A threonine on a loop near the target's C-terminus sat in the middle of this site, touched by both chains of the antibody Fv. The target was the UPF0235 protein IPJ05_13150 from an unclassified Nitrosomonas, or possibly one domain of it.

Target sequence: MNWCRLEDSGKLILSLYIQPGAKNTRFAGLHGDALKISLSAPPVEGKANKVLIRFLADCFQVAVKQVNIKRGKHSRYKIVEIEQSTINPSLFLESEPS

Starting Fv: VH: EVQLQESGPSLVKPSQTLSLTCSVTGDSITSGFWSWIRKFPGNKLEYMGYIYREEYTYYHPSLKSRISITRDTSKNQYYLQLNSVTTEDTATYYCARNAPVYWGQGTSVTVSS VL: DIVLTQSPATLSVTPGDSVSLSCRASQSVESFLHWYQQKSHESPRLLIKYAKVRMSGIPSRFSGSGSGTDFTLSINSVETEDFGMYFCQQLTDKSFTFGGGTKLEIK

Folding the sequences together gives this model.
Amino acid sequence: MNWCRLEDSGKLILSLYIQPGAKNTRFAGLHGDALKISLSAPPVEGKANKVLIRFLADCFQVAVKQVNIKRGKHSRYKIVEIEQSTINPSLFLESEPS
Amino acid sequence: EVQLQESGPSLVKPSQTLSLTCSVTGDSITSGFWSWIRKFPGNKLEYMGYIYREEYTYYHPSLKSRISITRDTSKNQYYLQLNSVTTEDTATYYCARNAPVYWGQGTSVTVSS
Amino acid sequence: DIVLTQSPATLSVTPGDSVSLSCRASQSVESFLHWYQQKSHESPRLLIKYAKVRMSGIPSRFSGSGSGTDFTLSINSVETEDFGMYFCQQLTDKSFTFGGGTKLEIK
């Protein structure tokens, strides 16, 4: 998976593309080599980043403090670390349209 | 702590629909991934599918024509429906959270005339 | 689908023995592989996540190793409570395929 790496420590490293100002917060497939997330948040950095962190913590079943934006706090392209998850990141790609 | 409990019939006739309920306590089913997994006689495990956020679902391709996973957030329950069962669907059925970390106790279902 | 082949199908040992259980994938799963234990009349329990990361509460005698296609679950000094079924599961393709299992039984 080009958008996801797993370190030996069990830490997940995600490459994300963020689209703020969406109606609903959800995974939205791939955008290049990044996993796309539509955020239901205004395009204001602090608010969008908070919504993103809470969304990822929920999806990866970890505490908010276990989700860290490592790069791209000011960018739509972000590198995010997730510590001690057991979730398979491939669950977030749509496999079948309904 | 999250707990999952399966309920439903233990015997179903061929061609009928198998319907199982998973009751969840200790967390809300509005968040995370909620799965059904079954174990056949002979100890083979099969991942059947999942439901998460706003009823997004995934079904294993071999089951796609027959399976439905739904939820009722007001009861904190999610459901398995498997149509047109045959004796090959005889198994212990587990509900599970995530991929999976938490498993229910399992419920044995026999498909027999 | 990614096929996981576990061997041996049955492993008979005396308590105190050290053992290794094999899981081989038909194509690379990188490190996205989990190990489960299932004792008689119990639900499966996650032992090792991501090939080598031990879950909280799992005794240190359990360890996982490998990446790509070849994976090993090791049990150093088997205890009587360890007898049962062991399954691997791949997490890279959405079929989330399980291996056929290895039964660990008393010799």

Every structure here was modelled, and every effect on binding came from a calculation rather than an experiment. HC and LC mark the binder's heavy and light chains, each numbered sequentially, and residues without a prefix belong to the target. The threonine was T86, and its loop led into a short helix carrying P89, L91 and F92. Each mutant was built on the best design so far, the incumbent, and compared with it.

The first mutant was LC F32A, in CDR-L1, where the phenylalanine lay against M1, L6 and P89. With this substitution, the binder was predicted to bind far less avidly. No reliable pose emerged, so there were no new contacts to inspect. Alanine probably left too little side chain to cover that hydrophobic patch.

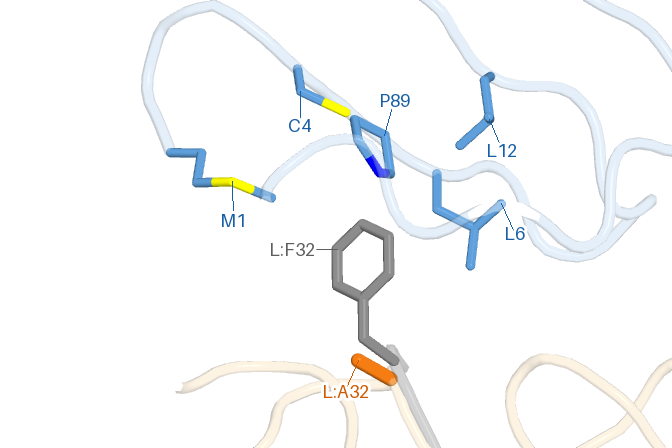
LC F32A near M1, L6 and P89, with the old side chain gray, the new one orange and target residues blue. In every panel, a dashed line is a polar contact in that particular model; only those that persist from model to model count as bonds in the text.

Next came HC S31D/Y50W. The CDR-H1 serine hydrogen-bonded to D58, while the CDR-H2 tyrosine rested on L91 and bonded to its backbone. The computed effect was strongly unfavorable, and the complex could not be modelled with confidence. An aspartate might have repelled D58, or a tryptophan might have fitted poorly against L91, but this mutant could not separate the two.

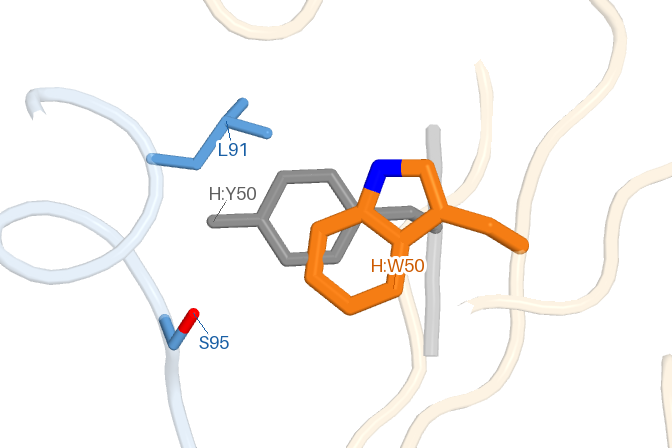
HC Y50W beside L91 and S95.

HC N98G removed a CDR-H3 side chain that packed against Q61 and I87. The complex was predicted to form more readily, and this mutant became the incumbent. The glycine only grazed Q61, and HC R97 lost its hydrogen bond to that residue. However, HC A99 now reached T86, LC Y50 reached G10, and LC K52 lay against D8. My reading was that the asparagine had been in the way, and that removing it let the Fv settle closer.

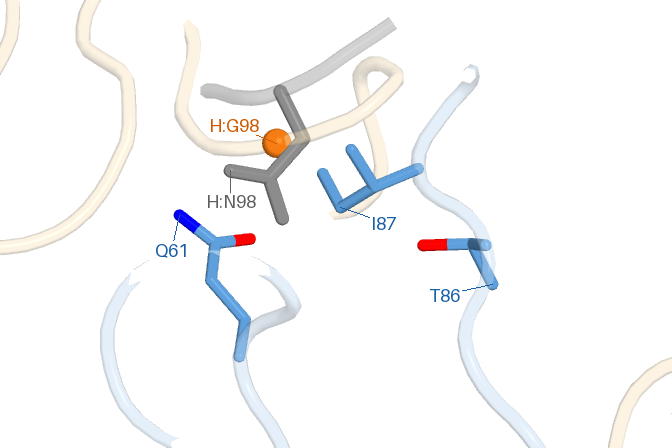
HC N98G with Q61, T86 and I87.

HC F33P/R97E changed a CDR-H1 phenylalanine lying on L91 and F92, together with the arginine that still leaned on Q61 at the base of CDR-H3. This variant performed worse than the incumbent in the calculation. The proline kept L91 but not F92, which HC Y52 picked up, and the glutamate found no steady partner. Contacts from HC A99 and LC H34 to T86 also disappeared. The smaller ring, a constrained backbone or the reversed charge could each have contributed.

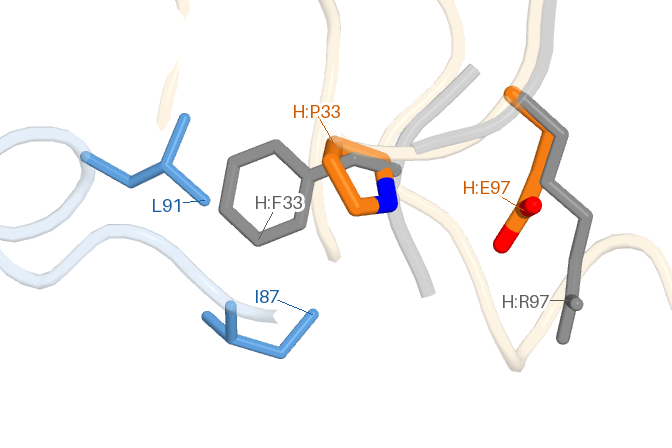
HC F33P/R97E near I87 and L91, with the old binder superposed on the new pose.

HC S31D was then tried alone, at a point when the serine was resting against D58. Predicted avidity fell sharply, and the model gave no dependable pose. The natural inference was repulsion between neighboring carboxylates. This substitution might therefore have been enough to explain the earlier double mutant, which left the effect of HC Y50W unknown.

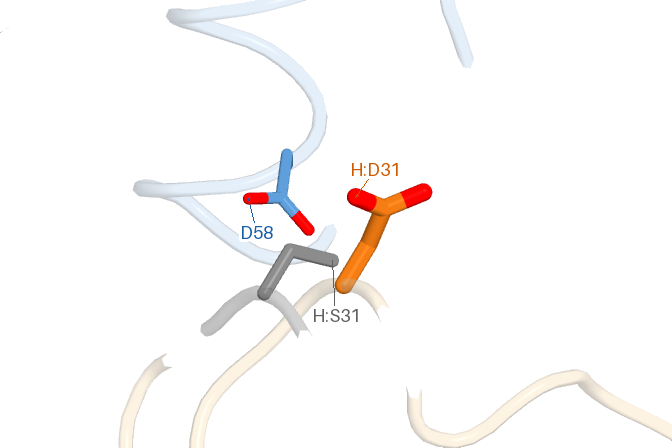
HC S31D next to D58.

HC Y50A truncated the tyrosine, which in the incumbent covered L91 and hydrogen-bonded to S95. The prediction was unfavorable. Alanine made no lasting contact with the target. HC Y58 took up L91 and LC E30 bonded to the backbone of M1, but the packing on Q61, G10 and D8 was lost. The tyrosine seemed to help set the seating of the whole Fv, in a way its neighbor could not fully replace.

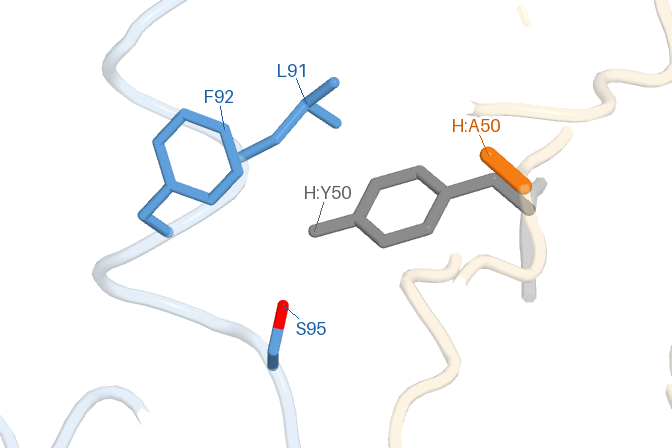
HC Y50A with L91, F92 and S95.

HC G98D put an acidic side chain where the glycine just brushed Q61. The complex was expected to form far less readily, and no convincing pose was found. Aspartate is about the size of the original asparagine, so it probably restored the crowding and added the cost of burying a charge.

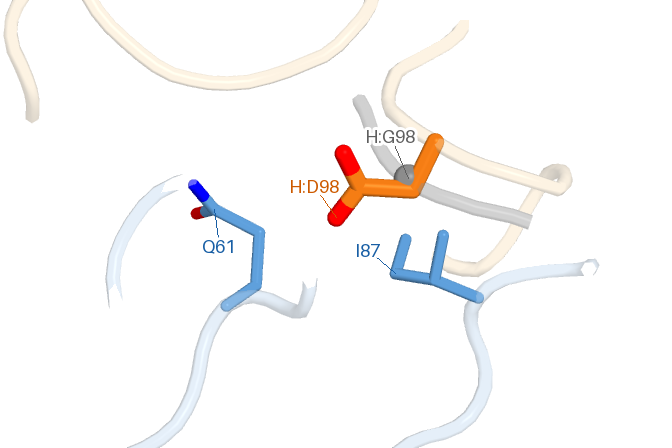
HC G98D near Q61 and I87.

HC G98L placed a hydrophobic side chain at that same glycine beside Q61. This variant ranked far below the incumbent in the modelling, again without a trustworthy pose. Since glycine had outdone amide, acidic and aliphatic side chains alike, the position probably lacked room or needed a backbone conformation that glycine adopts most easily.

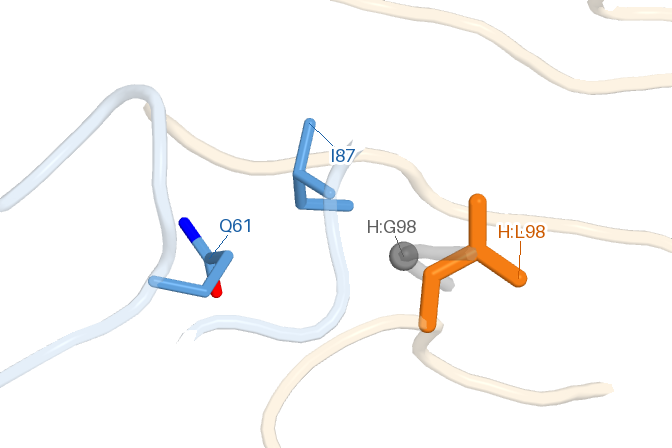
HC G98L near Q61 and I87.

HC V101A shortened a CDR-H3 valine that packed against T86. The binder was predicted to bind about as avidly as before, so the incumbent stayed. The alanine scarcely reached T86, HC A99 slipped off it too, and HC F33 left L91. These contacts apparently mattered little, perhaps because the light chain still enclosed the threonine.

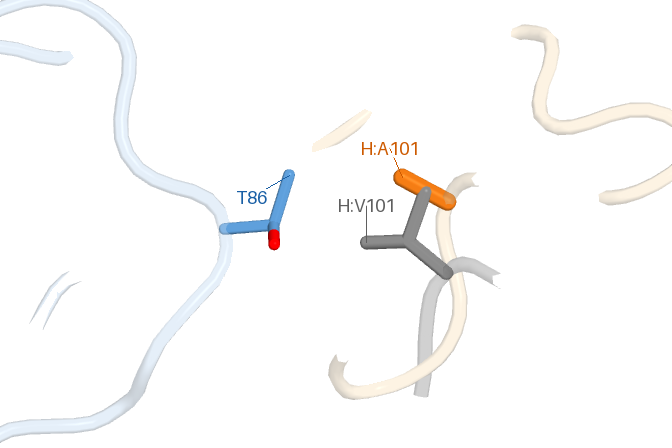
HC V101A beside T86.

LC Y50L replaced a CDR-L2 tyrosine that lay across L6, G10, S85 and T86 and hydrogen-bonded to the backbone of I87. The computed outcome was very unfavorable, with no pose that could be relied on. Leucine is hydrophobic, but it has neither the flat ring nor the hydroxyl, and both probably helped bridge the target's N-terminal strands and the T86 loop.

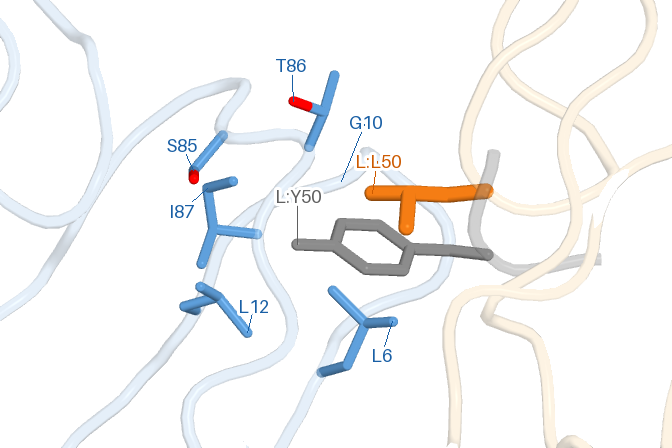
LC Y50L among L6, G10, L12, S85, T86 and I87.

Two positions along, LC K52Y exchanged a lysine that lay against D8 and formed a salt bridge with it. The complex was predicted to form less readily. The tyrosine still packed on D8, but the ion pair was gone, and LC Y50 lost touch with G10. This acidic loop residue seemed to need a countercharge more than it needed covering.

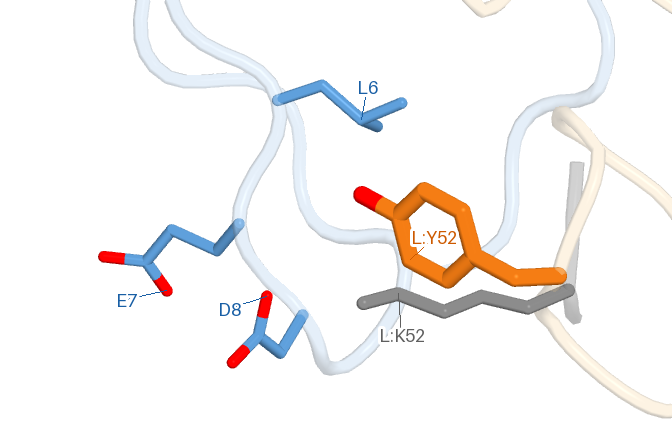
LC K52Y with L6, E7 and D8.

LC F32W enlarged the CDR-L1 ring, which by then contacted L6, N88 and P89. This variant outperformed the incumbent in the calculation and replaced it. The tryptophan kept those partners and extended to L12, although HC F33 lost its contact with L91. Taken with the alanine result, this suggested a hydrophobic patch broader than phenylalanine could cover.

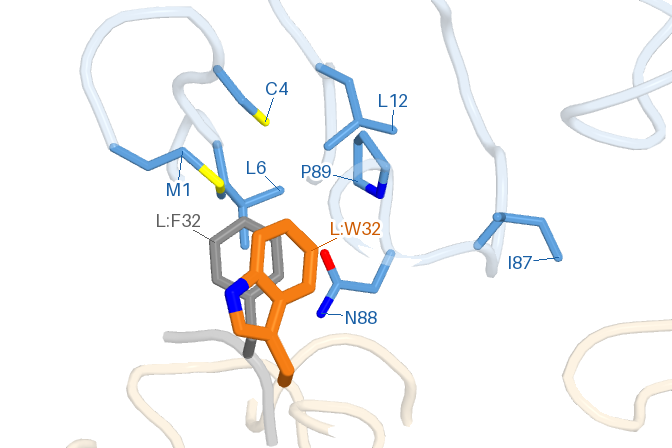
LC F32W with L6, L12, N88, P89 and nearby target residues.

LC T92Y changed a CDR-L3 threonine that only skimmed N88 and S90. With the tyrosine, the binder was expected to bind less avidly. The new residue hydrogen-bonded to N88 and S90 through its own backbone, so the ring itself gained no clear contact, and LC Y50 stopped packing on I87. A small shift in the pose may have cost more than the new bonds returned, but the contacts did not fully explain the result.

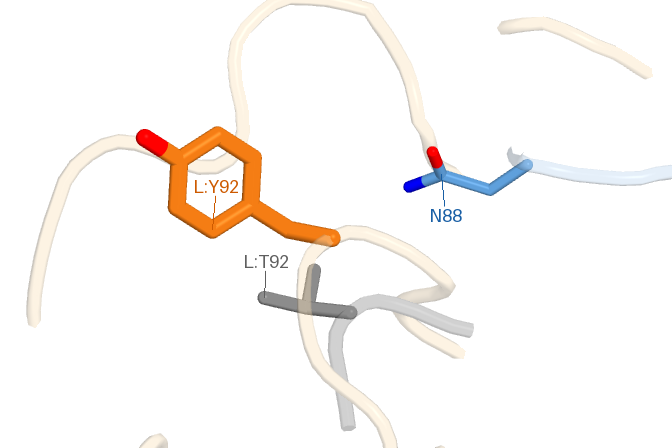
LC T92Y beside N88.

LC S31L/L91K combined a substitution at a CDR-L1 serine that hardly touched L6 with one at a CDR-L3 leucine whose backbone bonded to N88. The predicted effect was severely unfavorable. The new leucine lay against D8, and the lysine kept the backbone bond. Despite new heavy-chain contacts with I87 and S98, the hold on the central loop loosened: HC V101 left T86, and LC H34 and LC K49 lost their bonds to the backbone of T86 and S85, respectively. A charge near that loop was a plausible cause, as was a greasy side chain against D8, and neither was tested alone.

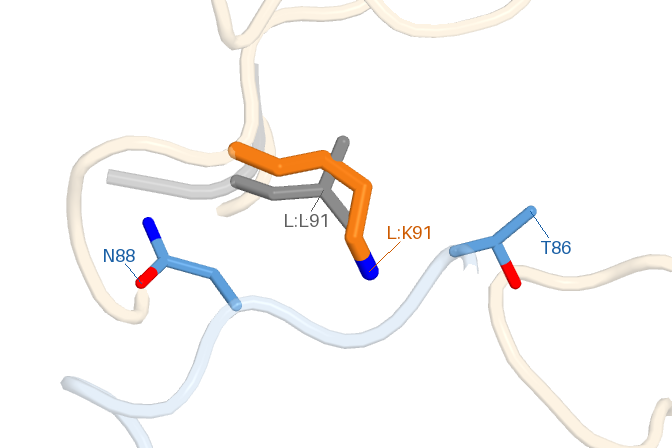
LC L91K near T86 and N88.

HC Y52W/LC L91I altered a CDR-H2 tyrosine resting on C59, along with the same leucine whose backbone bonded to N88. The complex was predicted to form more readily, and the pair was carried forward. The tryptophan stayed on C59, while the isoleucine kept the backbone bond and also packed against N88. The broader ring, a snugger fit of the β-branched side chain, or both could have been responsible.

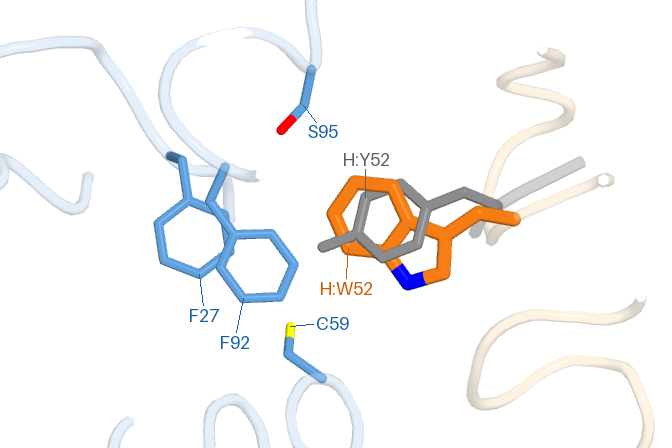
HC Y52W with F27, C59, F92 and S95.

LC Y50L was tried on this new incumbent, where the tyrosine contacted L6, G10 and S85 through I87 and hydrogen-bonded to the backbone along that stretch. The variant performed far worse in the calculation. This time there was a pose to examine, and the leucine held only L6 and G10. LC K49 shifted from S85 toward Q84 and T86, while packing on D8 and S9 was lost. That supported the idea that the tyrosine tied the central loop to the neighboring strands.

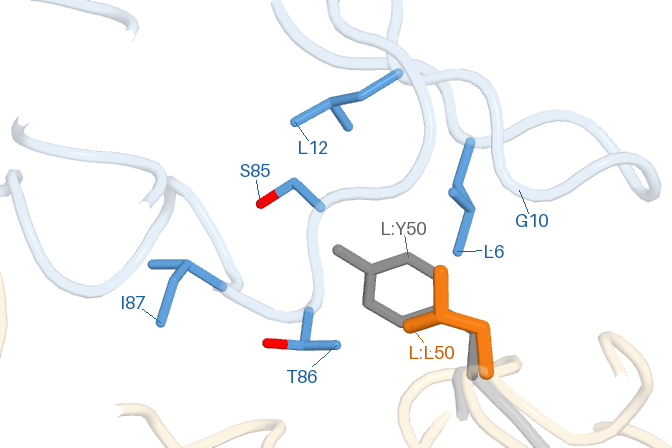
LC Y50L in the later incumbent, with L6, G10, L12, S85, T86 and I87.

The best design overall carried HC N98G/Y52W and LC F32W/L91I. It was predicted to bind far better than the starting Fv, with a confidently modelled interface.

Final Fv: VH: EVQLQESGPSLVKPSQTLSLTCSVTGDSITSGFWSWIRKFPGNKLEYMGYIWREEYTYYHPSLKSRISITRDTSKNQYYLQLNSVTTEDTATYYCARGAPVYWGQGTSVTVSS VL: DIVLTQSPATLSVTPGDSVSLSCRASQSVESWLHWYQQKSHESPRLLIKYAKVRMSGIPSRFSGSGSGTDFTLSINSVETEDFGMYFCQQITDKSFTFGGGTKLEIK

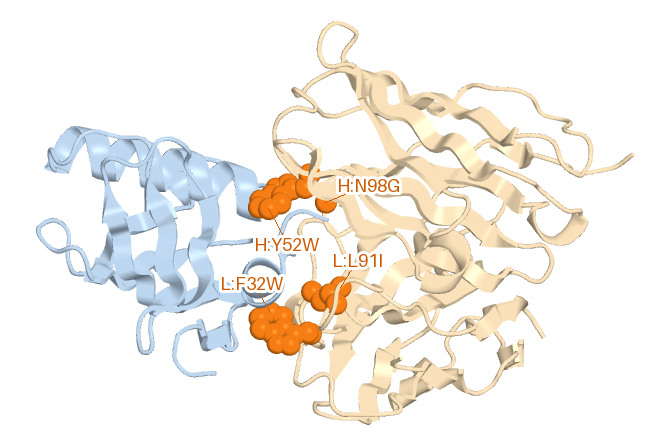
The final complex, with the target pale blue, the binder pale orange and the side chains that differ from the start as orange spheres.

The predictions favored a binder that gripped the loop from Q84 to N88, largely through its backbone, while covering the hydrophobic patch beside it. That called for tyrosine at LC 50, supported by hydrogen bonds from LC H34 and LC K49, and for a large aromatic at LC 32 over L6, L12 and P89. Glycine was preferred at HC 98, and a positive charge at LC 52 opposite D8. On the helical side, the models favored a small neutral hydrogen-bonding residue at HC 31 facing D58, and tyrosine over alanine at HC 50. Tryptophan at HC 52 and isoleucine at LC 91 were supported only as a pair, while HC 101 tolerated alanine.

The calculations argued against an acid facing D58, added bulk at HC 98, tyrosine at LC 52 or LC 92, and the loss of the ring at LC 32 or LC 50. HC F33P/R97E and LC S31L/L91K were also disfavored, though only as combinations.